Antibody Fv variants against the chaperone NapD

The surface of NapD covered by this antibody Fv consisted mostly of beta strands, with adjoining loops and helical segments. The heavy chain lay along one strand and reached the end of a helix, while the light chain rested on neighbouring strands. The target sequence came from Pseudomonadota. All structures and outcomes here were computed predictions, untested by experiment.

Target sequence: MNIASLVVRAKPEDFAVVHDFLKQVPGVEVQGESLETGRIVVTVEDGEGWSVTDSILKVNLGPRVQGVTLAYEYTDEGLENLEA

Starting design: VH: QVQLVESGGGVVRPGRSLRLSCAASGFTFSSYRMNWVRQAPGKGLEWVAYISDDSARIYYRDSVKGRFTISRDDSKNTLYLQMNSLRTEDTAVYYCARKGIVEIGPIPFHAGLDVWGLGTTVTVSS VL: DIVMTQSPLSLSVTPGEPASISCRSSQSLFLFDDIYLLDWYLQKPGHSPQLLIYLASNRDSGVPDRFSGSGSGTEYTLKISRVEAEDVGVYYCMQSDETPHTFGQGTKLEIK

The two are predicted to dock like this:
């Protein structure tokens, strides 16, 4: 995998905890966020010592994360990706 | 009113170092992600480096990795690029550029290099 | 690395006529919903670059409405509905989806 985009959902009161966690996940970059809708939009890319797959798993298991939607994923094998 | 001003460019021989500065004014510097972009004479734009608002994310193009260091001092509203082991192919005008914050519907996004400095020229020649 | 390919590399336009510049990426720049991590910049002669369009289709503040951006996936277009003399310069697309962030090679627009 080379890159993915995710929508991370959290309660407004948990945004600080989720943000601090996302900053620690390799390859994750916050692209946008909304307290009003409880959404944080991120990209995840490959890097030295980590993979997109491993980082997506870490985001999924993050403290106070209510849900994660995979909005897009690019891989070597396919261009069949979900668009939201 | 919103302004970025680069300085520190010059003419140096290969293998030498330069430190570029970018002074920011008219906005809350500590809230913005910052970039260096360069342009070799007669050529297109080339992204060089990025630093997040909290300095937790730092990225470089491969050709400068290990030689260049991006940093920021939010108390001085200043972005830096330390350029070591300079090569002739590093010859360019260097711009600092701010990553904008924009709203699309209810969601603010980090998008667009919305403010650029005037550039500072770095020439590396024997 | 995501390769950004612009077409044409040069164009000469009569004032008042439309212009269209294409940008193709080697992979999709889709972020989420209808949002794509693609920007357009203009560099006028002797000046630093300026942002025109962010996230594929959104005009930056102060950019005239004769400029519009569109596209999705791997194909993006910048249109100028009526070219004016002040539009002369080099136009660049840029992706910020994956590091290294990359620009297209530029499209030089001239007045005929």
């Amino acid at each position: 995998m080379n890159i993915a985009s995710l929508v991370v959902r959290a309660k407004p009161e948990d945004f600080a905890v989720v943000h601090d966690f996302l900053k620690q996940v390799p390859g994750v970059e916050v692209q946008g966020e909304s307290l009003e809708t409880g959404r944080i939009v991120v990209t995840v890319e490959d890097g030295e010592g980590w993979s997109v797959t491993d980082s997506i798993l870490k985001v999924n298991l993050g403290p106070r994360v209510q849900g994660v939607t995979l909005a897009y994923e690019y891989t070597d094998e396919g261009l069949e990706n979900l668009e939201a | 009113q919103v302004q970025l001003v680069e300085s520190g460019g010059g003419v140096v021989r290969p293998g030498r170092s330069l430190r570029l500065s970018c002074a920011a004014s008219g906005f809350t510097f500590s809230s913005y992600r910052m970039n260096w972009v360069r342009q070799a004479p007669g050529k297109g734009l080339e992204w060089v480096a990025y630093i997040s608002d909290d300095s937790a994310r730092i990225y470089y193009r491969d050709s400068v990795k290990g030689r260049f260091t991006i940093s920021r001092d939010d108390s001085k509203n200043t972005l830096y690029l330390q350029m070591n082991s300079l090569r002739t192919e590093d010859t360019a005008v260097y711009y600092c550029a701010r990553k904008g914050i924009v709203e699309i519907g209810p969601i603010p996004f980090h998008a667009g290099l919305d403010v650029w400095g005037l550039g500072t020229t770095v020439t590396v020649s024997s | 690395d995501i390769v950004m390919t612009q077409s044409p590399l040069s164009l000469s336009v009569t004032p008042g006529e439309p212009a269209s510049i294409s940008c193709r990426s080697s992979q999709s720049l889709f972020l989420f919903d209808d949002i794509y991590l693609l920007d357009w910049y203009l560099q006028k002669p002797g000046h630093s670059p300026q942002l025109l369009i962010y996230l594929a289709s959104n005009r930056d503040s102060g950019v005239p409405d004769r400029f519009s951006g569109s596209g999705s996936g791997t194909e993006y277009t910048l249109k100028i509905s009526r070219v004016e003399a002040e539009d002369v310069g080099v136009y660049y697309c840029m992706q910020s989806d994956e590091t290294p962030h990359t620009f297209g090679q530029g499209t030089k627009l001239e007045i005929k």

Numbering is sequential along each chain. The prefixes H: and L: mark the binder's heavy and light chains, and unprefixed residues belong to NapD.

The first candidate, L:Phe30Met, replaced a CDR-L1 ring that lay against Tyr72. The modeled complex suggested looser binding than with the starting design, which was retained. No reliable pose emerged, but a flexible methionine may have matched the tyrosine less well than a flat ring.

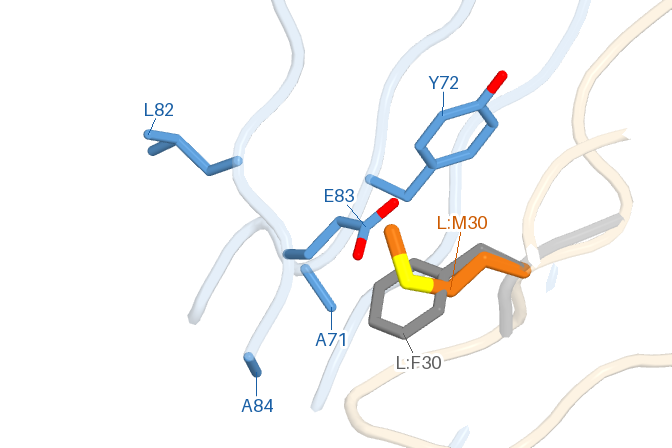
L:Phe30Met is overlaid on the earlier pose near Ala71 and Tyr72, with the old side chain gray, the new one orange and target residues blue. Here and below, any dashes link polar atoms that lie close in one sampled model; the discussion ignores those that don't recur across predictions.

H:Ile107Trp changed a CDR-H3 residue resting on Gly32, Glu33 and Ser34. The edit raised predicted affinity and was carried forward. Tryptophan kept those contacts and also reached Arg39 and Val41, while H:Pro106 gained contact with Glu36. The broad indole probably helped by covering more of the strand surface.

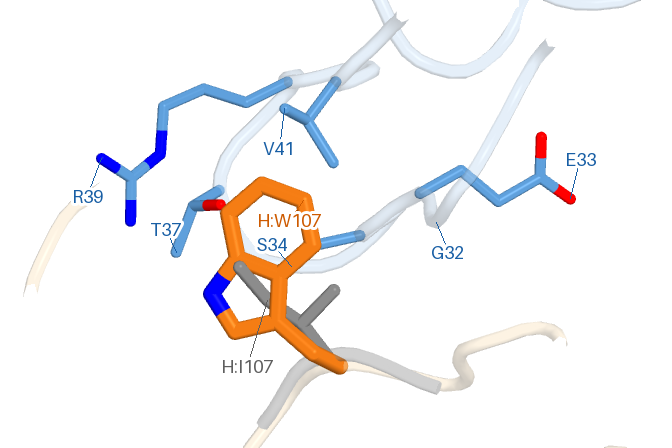
H:Ile107Trp is shown with Gly32, Glu33, Ser34, Arg39 and Val41.

The next candidate combined L:Phe30Trp, at the Tyr72 contact, with L:Thr99Gln in CDR-L3, where threonine touched Glu45 and hydrogen-bonded to it through both backbone and side chain. Its computed affinity was lower than that of the best design so far. The pose was uncertain, and neither enlargement could be blamed alone.

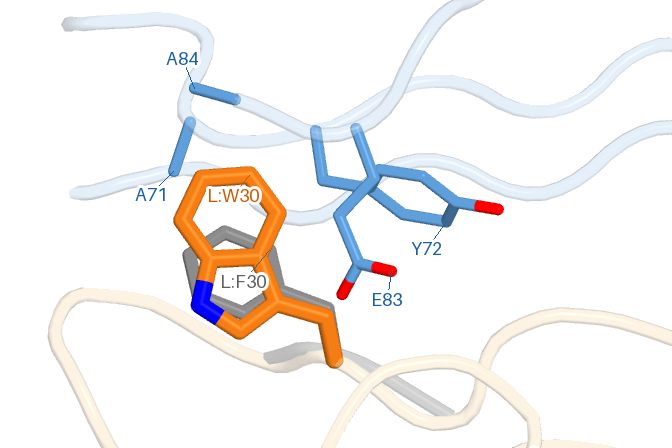
L:Phe30Trp is shown beside Ala71 and Tyr72.

H:Arg33His altered a CDR-H1 arginine that formed a salt bridge with Glu29 and a hydrogen bond to the Val30 backbone. Modeling suggested much looser binding. The variant could not be placed reliably, but histidine, shorter and mostly uncharged, was unlikely to reproduce those interactions.

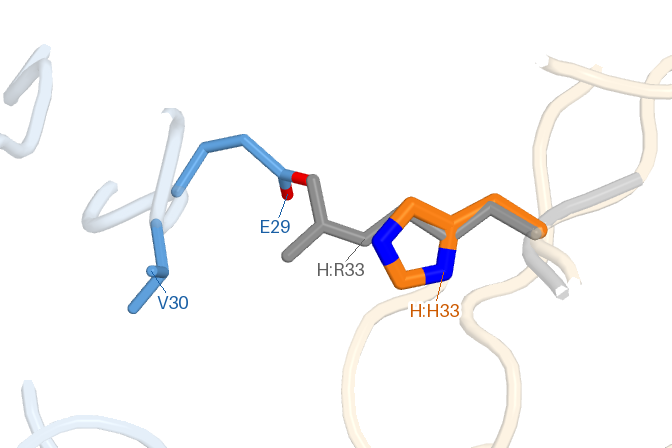
H:Arg33His is shown with Glu29 and Val30.

H:Pro106Ala was paired with L:Leu31Ser. The CDR-H3 proline touched Glu36 and made a backbone hydrogen bond to Ser34, while the CDR-L1 leucine lay against Gln31 and Val41, its backbone bonded to Ser5. Together the edits sharply lowered predicted affinity and left the pose unresolved. Lost nonpolar contact was a plausible cause, though the edits' shares were unknown.

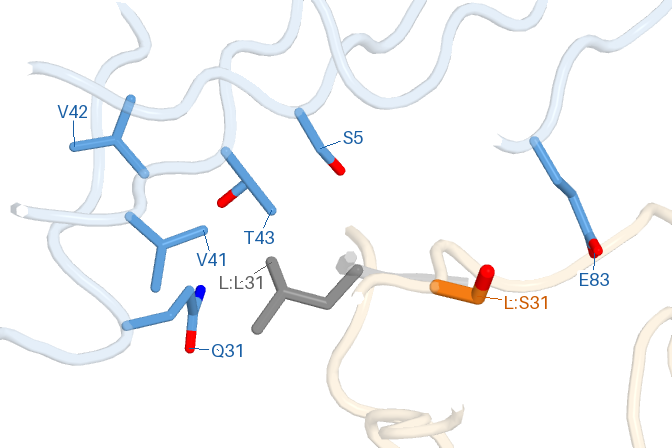
L:Leu31Ser is overlaid on the earlier pose near Ser5, Gln31 and Val41.

L:Leu31Phe changed only that leucine, placing a ring at the contact with Gln31 and Val41. This variant's expected affinity was far below that of the best design so far. No dependable contacts were available, but the ring may have been too bulky for the space.

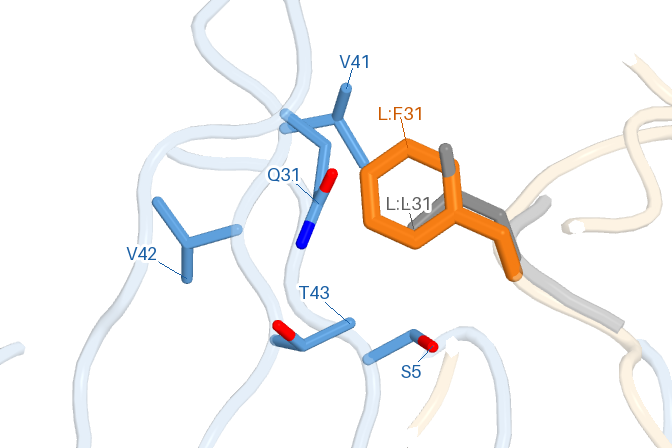
L:Leu31Phe is overlaid on the earlier pose beside Gln31, Val41 and Thr43.

H:Arg57Glu came with L:Thr99Tyr. The CDR-H2 arginine leaned on Lys23 and hydrogen-bonded to the backbones of Leu22, Lys23, Val25 and Val28, while the threonine held Glu45. The prediction pointed to much looser binding, with no trustworthy pose. Charged glutamate cannot donate hydrogen bonds to backbone carbonyls, which may have mattered, although the bulky tyrosine could also have contributed.

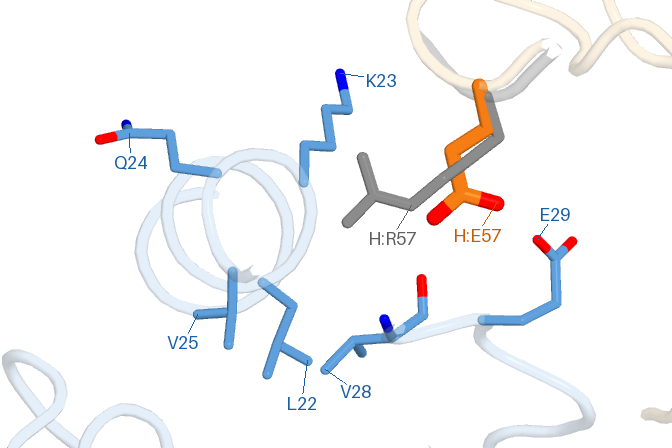
H:Arg57Glu is overlaid on the earlier pose near Leu22, Lys23, Val25 and Val28.

H:Trp107Ser removed the indole that covered Gly32 through Ser34, Arg39 and Val41. It lowered predicted affinity by a wide margin. The geometry was uncertain, but serine was presumably too small to cover this patch, consistent with tryptophan's advantage over isoleucine.

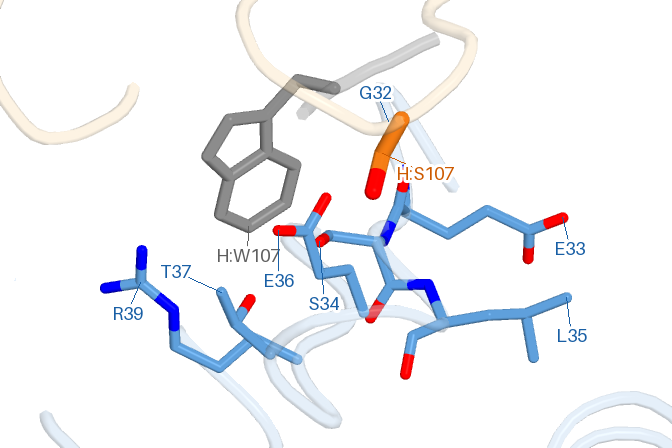
H:Trp107Ser is overlaid on the earlier pose near Gly32, Glu33, Ser34 and Arg39.

L:Leu31Met put an unbranched side chain where leucine met Gln31 and Val41. Its computed affinity was far lower than that of the best design so far, and its placement was unreliable. Since serine's effect was never isolated, methionine and phenylalanine gave the clearest hint that leucine's shape mattered beyond its hydrophobicity.

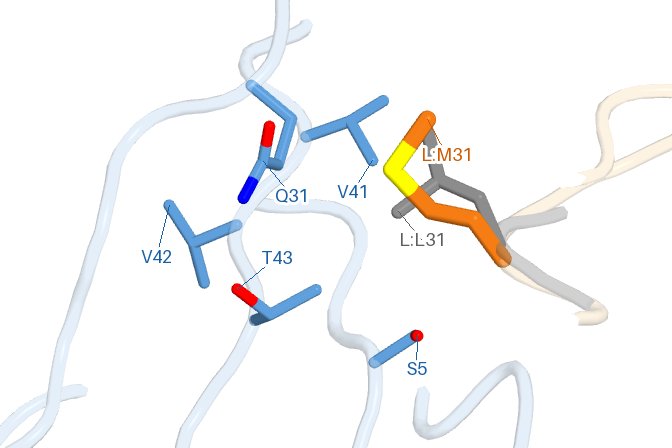
L:Leu31Met is shown with Ser5, Gln31 and Val41.

L:Glu98Phe replaced a CDR-L3 glutamate that rested against Met1. Modeling indicated much weaker binding. Without a credible pose, the contacts could not explain the loss, though a rigid nonpolar ring may have suited this site poorly.

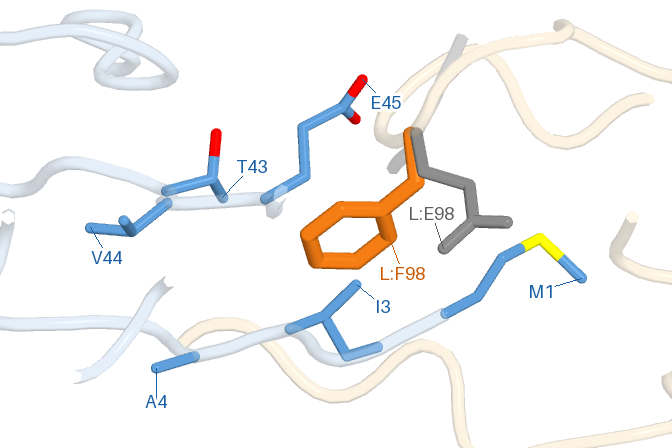
L:Glu98Phe is shown near Met1, Ile3 and Glu45.

L:Leu37Gln changed a CDR-L1 residue that only grazed Gln31 and Thr43. It left predicted affinity about the same, and leucine was retained. Glutamine was equally peripheral, which probably explained the tolerance. Elsewhere, H:Arg33 settled against Glu29 and H:His110 against Gln31, while H:Pro106 lost its contacts with Ser34 and Glu36.

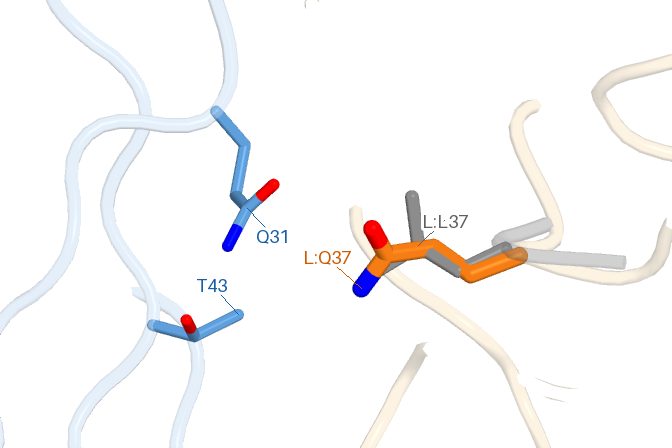
L:Leu37Gln is shown with Gln31 and Thr43.

L:Glu98Arg reversed the charge of the residue touching Met1. This variant's predicted affinity was far higher than that of the best design so far, and the edit was kept. Arginine touched Met1 and Glu45, hydrogen-bonded to the Asn2 backbone and formed a salt bridge with Asp46. Because simply removing the negative charge with phenylalanine had fared badly, the gain likely came from supplying a positive charge to this acidic patch.

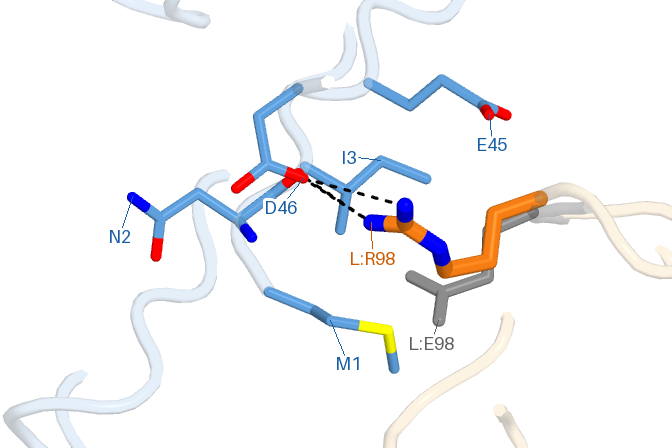
L:Glu98Arg is shown with Met1, Asn2, Glu45 and Asp46.

H:Pro106Asn was tried with L:Asp97Ile. The proline contacted Ser34 and Glu36, while the CDR-L3 aspartate only skimmed Ile3, Thr43 and Glu45. The modeled complex suggested tighter binding, and both edits were carried forward. Isoleucine nestled against Ile3, whereas asparagine made only faint contact with Glu33 and Glu36. Better nonpolar contact and less negative charge near Glu45 may have helped, but neither edit was tested alone.

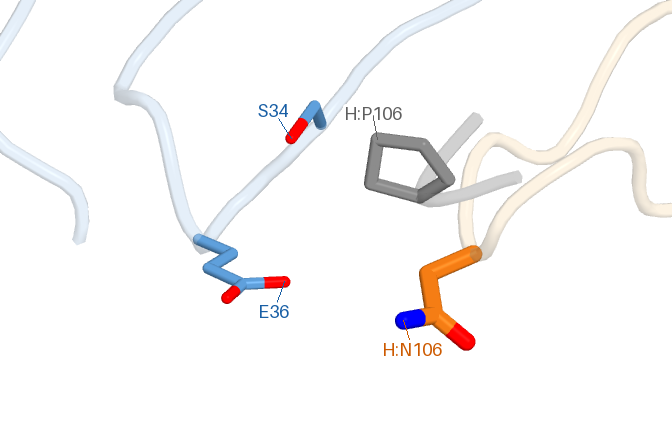
H:Pro106Asn is shown beside Ser34 and Glu36.

L:Arg98Lys exchanged the arginine that now touched Met1, Ile3 and Glu45 and bonded to Asn2 and Asp46. It kept computed affinity roughly unchanged, so arginine stayed. Lysine lay against Asn2, Ile3 and Glu45 and preserved the Asp46 salt bridge without the backbone hydrogen bond, implying that charge mattered more than that bond.

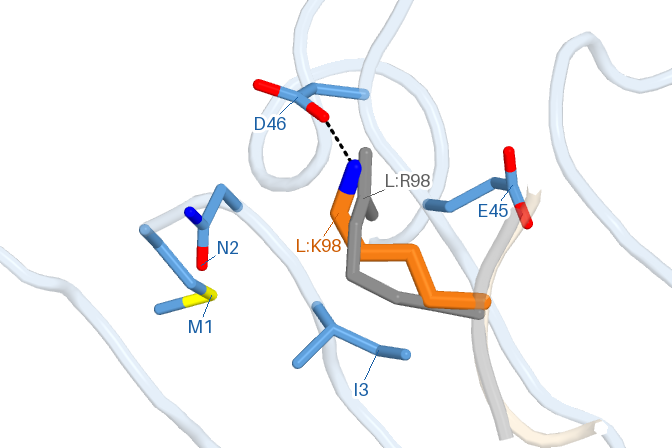
L:Arg98Lys is shown with Asn2, Ile3, Glu45 and Asp46.

H:Arg33Phe put a ring in place of the arginine bonded to Glu29 and the Val30 backbone. Its expected affinity was far lower than that of the best design so far. Phenylalanine lost those bonds and scarcely reached Glu29, although L:Ile97 gained contact with Thr43. As with histidine, the missing charge and reach were the likely cause.

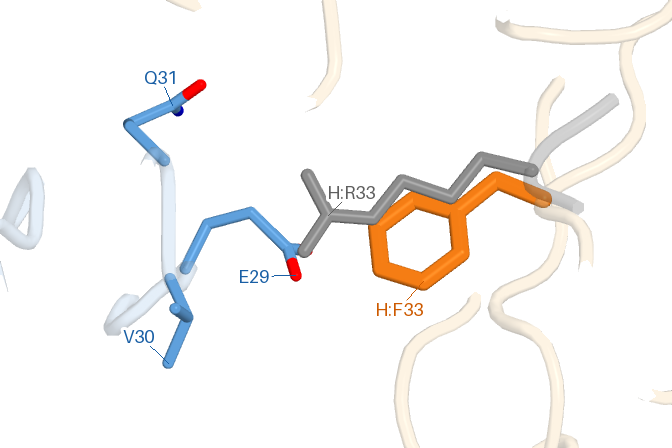
H:Arg33Phe is shown with Glu29, Val30 and Gln31.

H:His110Thr altered a CDR-H3 residue that lay against Gln31 and paired with it backbone to backbone. The modeled complex suggested looser binding. Threonine kept the pairing and added hydrogen bonds to the backbone and side chain of Gln31, but lost histidine's close packing. The added bonds may not have repaid that loss, since polar groups must give up water to form them.

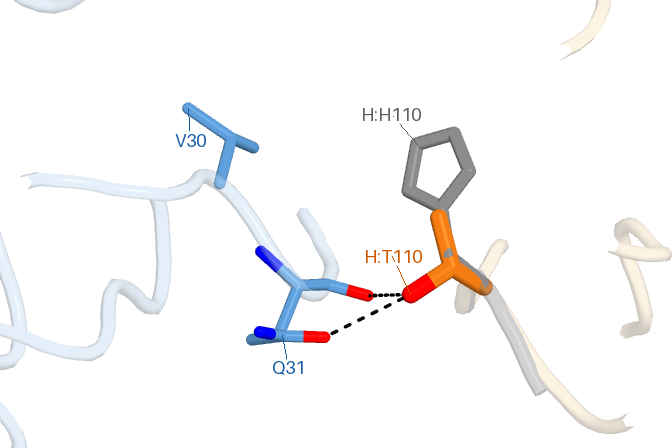
H:His110Thr is shown beside Val30 and Gln31.

H:Trp107Phe and L:Phe30Leu shrank both the ring covering the Gly32 patch and the side chain against Tyr72. The pair greatly lowered predicted affinity. Both new residues kept the same partners, and only the contact between L:Arg98 and Ile3 disappeared, so the contacts explained little. Smaller side chains may have buried less surface, but the edits' effects could not be separated.

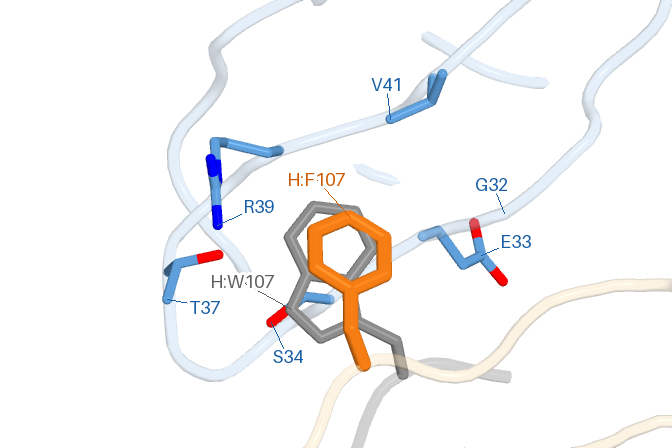
H:Trp107Phe is shown with Gly32, Glu33, Ser34, Arg39 and Val41.

H:Pro108Thr replaced a CDR-H3 proline that rested on Glu33 and shared a backbone hydrogen bond with it. The variant's computed affinity was higher than that of the best design so far, and the edit was kept. Threonine retained only the backbone bond, and H:His110 lost its packing against Gln31, but H:Asn106 now hydrogen-bonded to Ser34 through backbone and side chain and touched Glu36. Releasing proline's constraint may have let the loop settle more favorably.

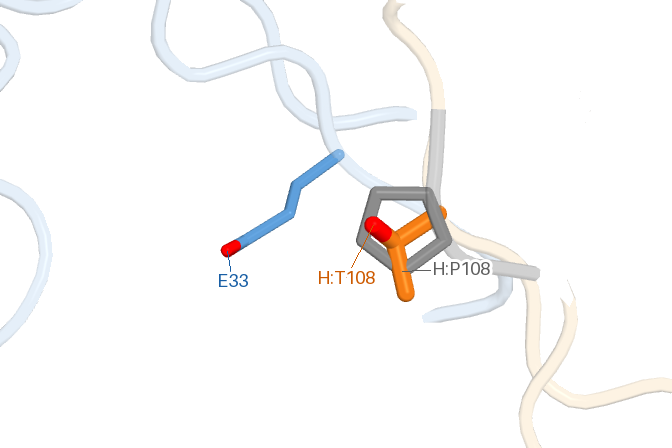
H:Pro108Thr is shown beside Glu33.

That candidate was the best overall, with predicted binding far stronger than that of the starting design. It carried H:Pro106Asn, H:Ile107Trp, H:Pro108Thr, L:Asp97Ile and L:Glu98Arg. Its interface was modeled with confidence, although L:Arg98 now formed its salt bridge with Asp76 instead of Asp46, leaving the exact acidic partner uncertain.

Final design: VH: QVQLVESGGGVVRPGRSLRLSCAASGFTFSSYRMNWVRQAPGKGLEWVAYISDDSARIYYRDSVKGRFTISRDDSKNTLYLQMNSLRTEDTAVYYCARKGIVEIGNWTFHAGLDVWGLGTTVTVSS VL: DIVMTQSPLSLSVTPGEPASISCRSSQSLFLFDDIYLLDWYLQKPGHSPQLLIYLASNRDSGVPDRFSGSGSGTEYTLKISRVEAEDVGVYYCMQSIRTPHTFGQGTKLEIK

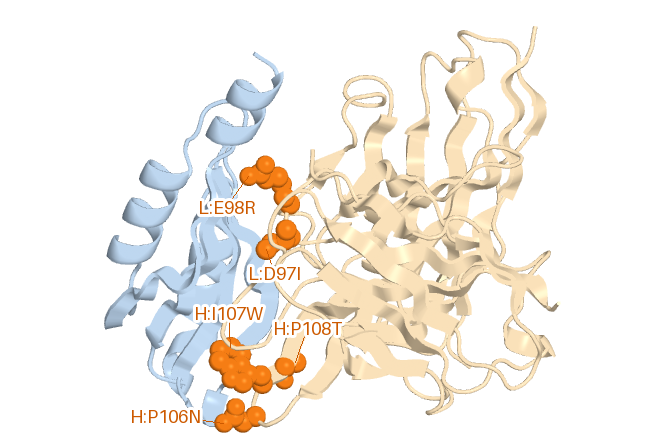
The whole final complex is shown with NapD pale blue, the binder pale orange and side chains that differ from the start as orange spheres.

Taken together, the predictions favored a CDR-H3 whose backbone paired with Gln31 and Glu33, with a broad tryptophan at H:107, threonine over proline at H:108 when beside H:Asn106, and histidine over threonine at H:110. They favored arginine at H:33 for Glu29, leucine at L:31 against Gln31 and Val41, phenylalanine at L:30 against Tyr72, and a long positive side chain, arginine or lysine, at L:98. Support for H:Arg57 at the helix end, L:Ile97 against Ile3 and L:Thr99 at Glu45 came only from paired edits. The changes to avoid, according to the predictions, were losing the arginine at H:33, shrinking H:107, reshaping L:30 or L:31, and placing glutamate or phenylalanine at L:98.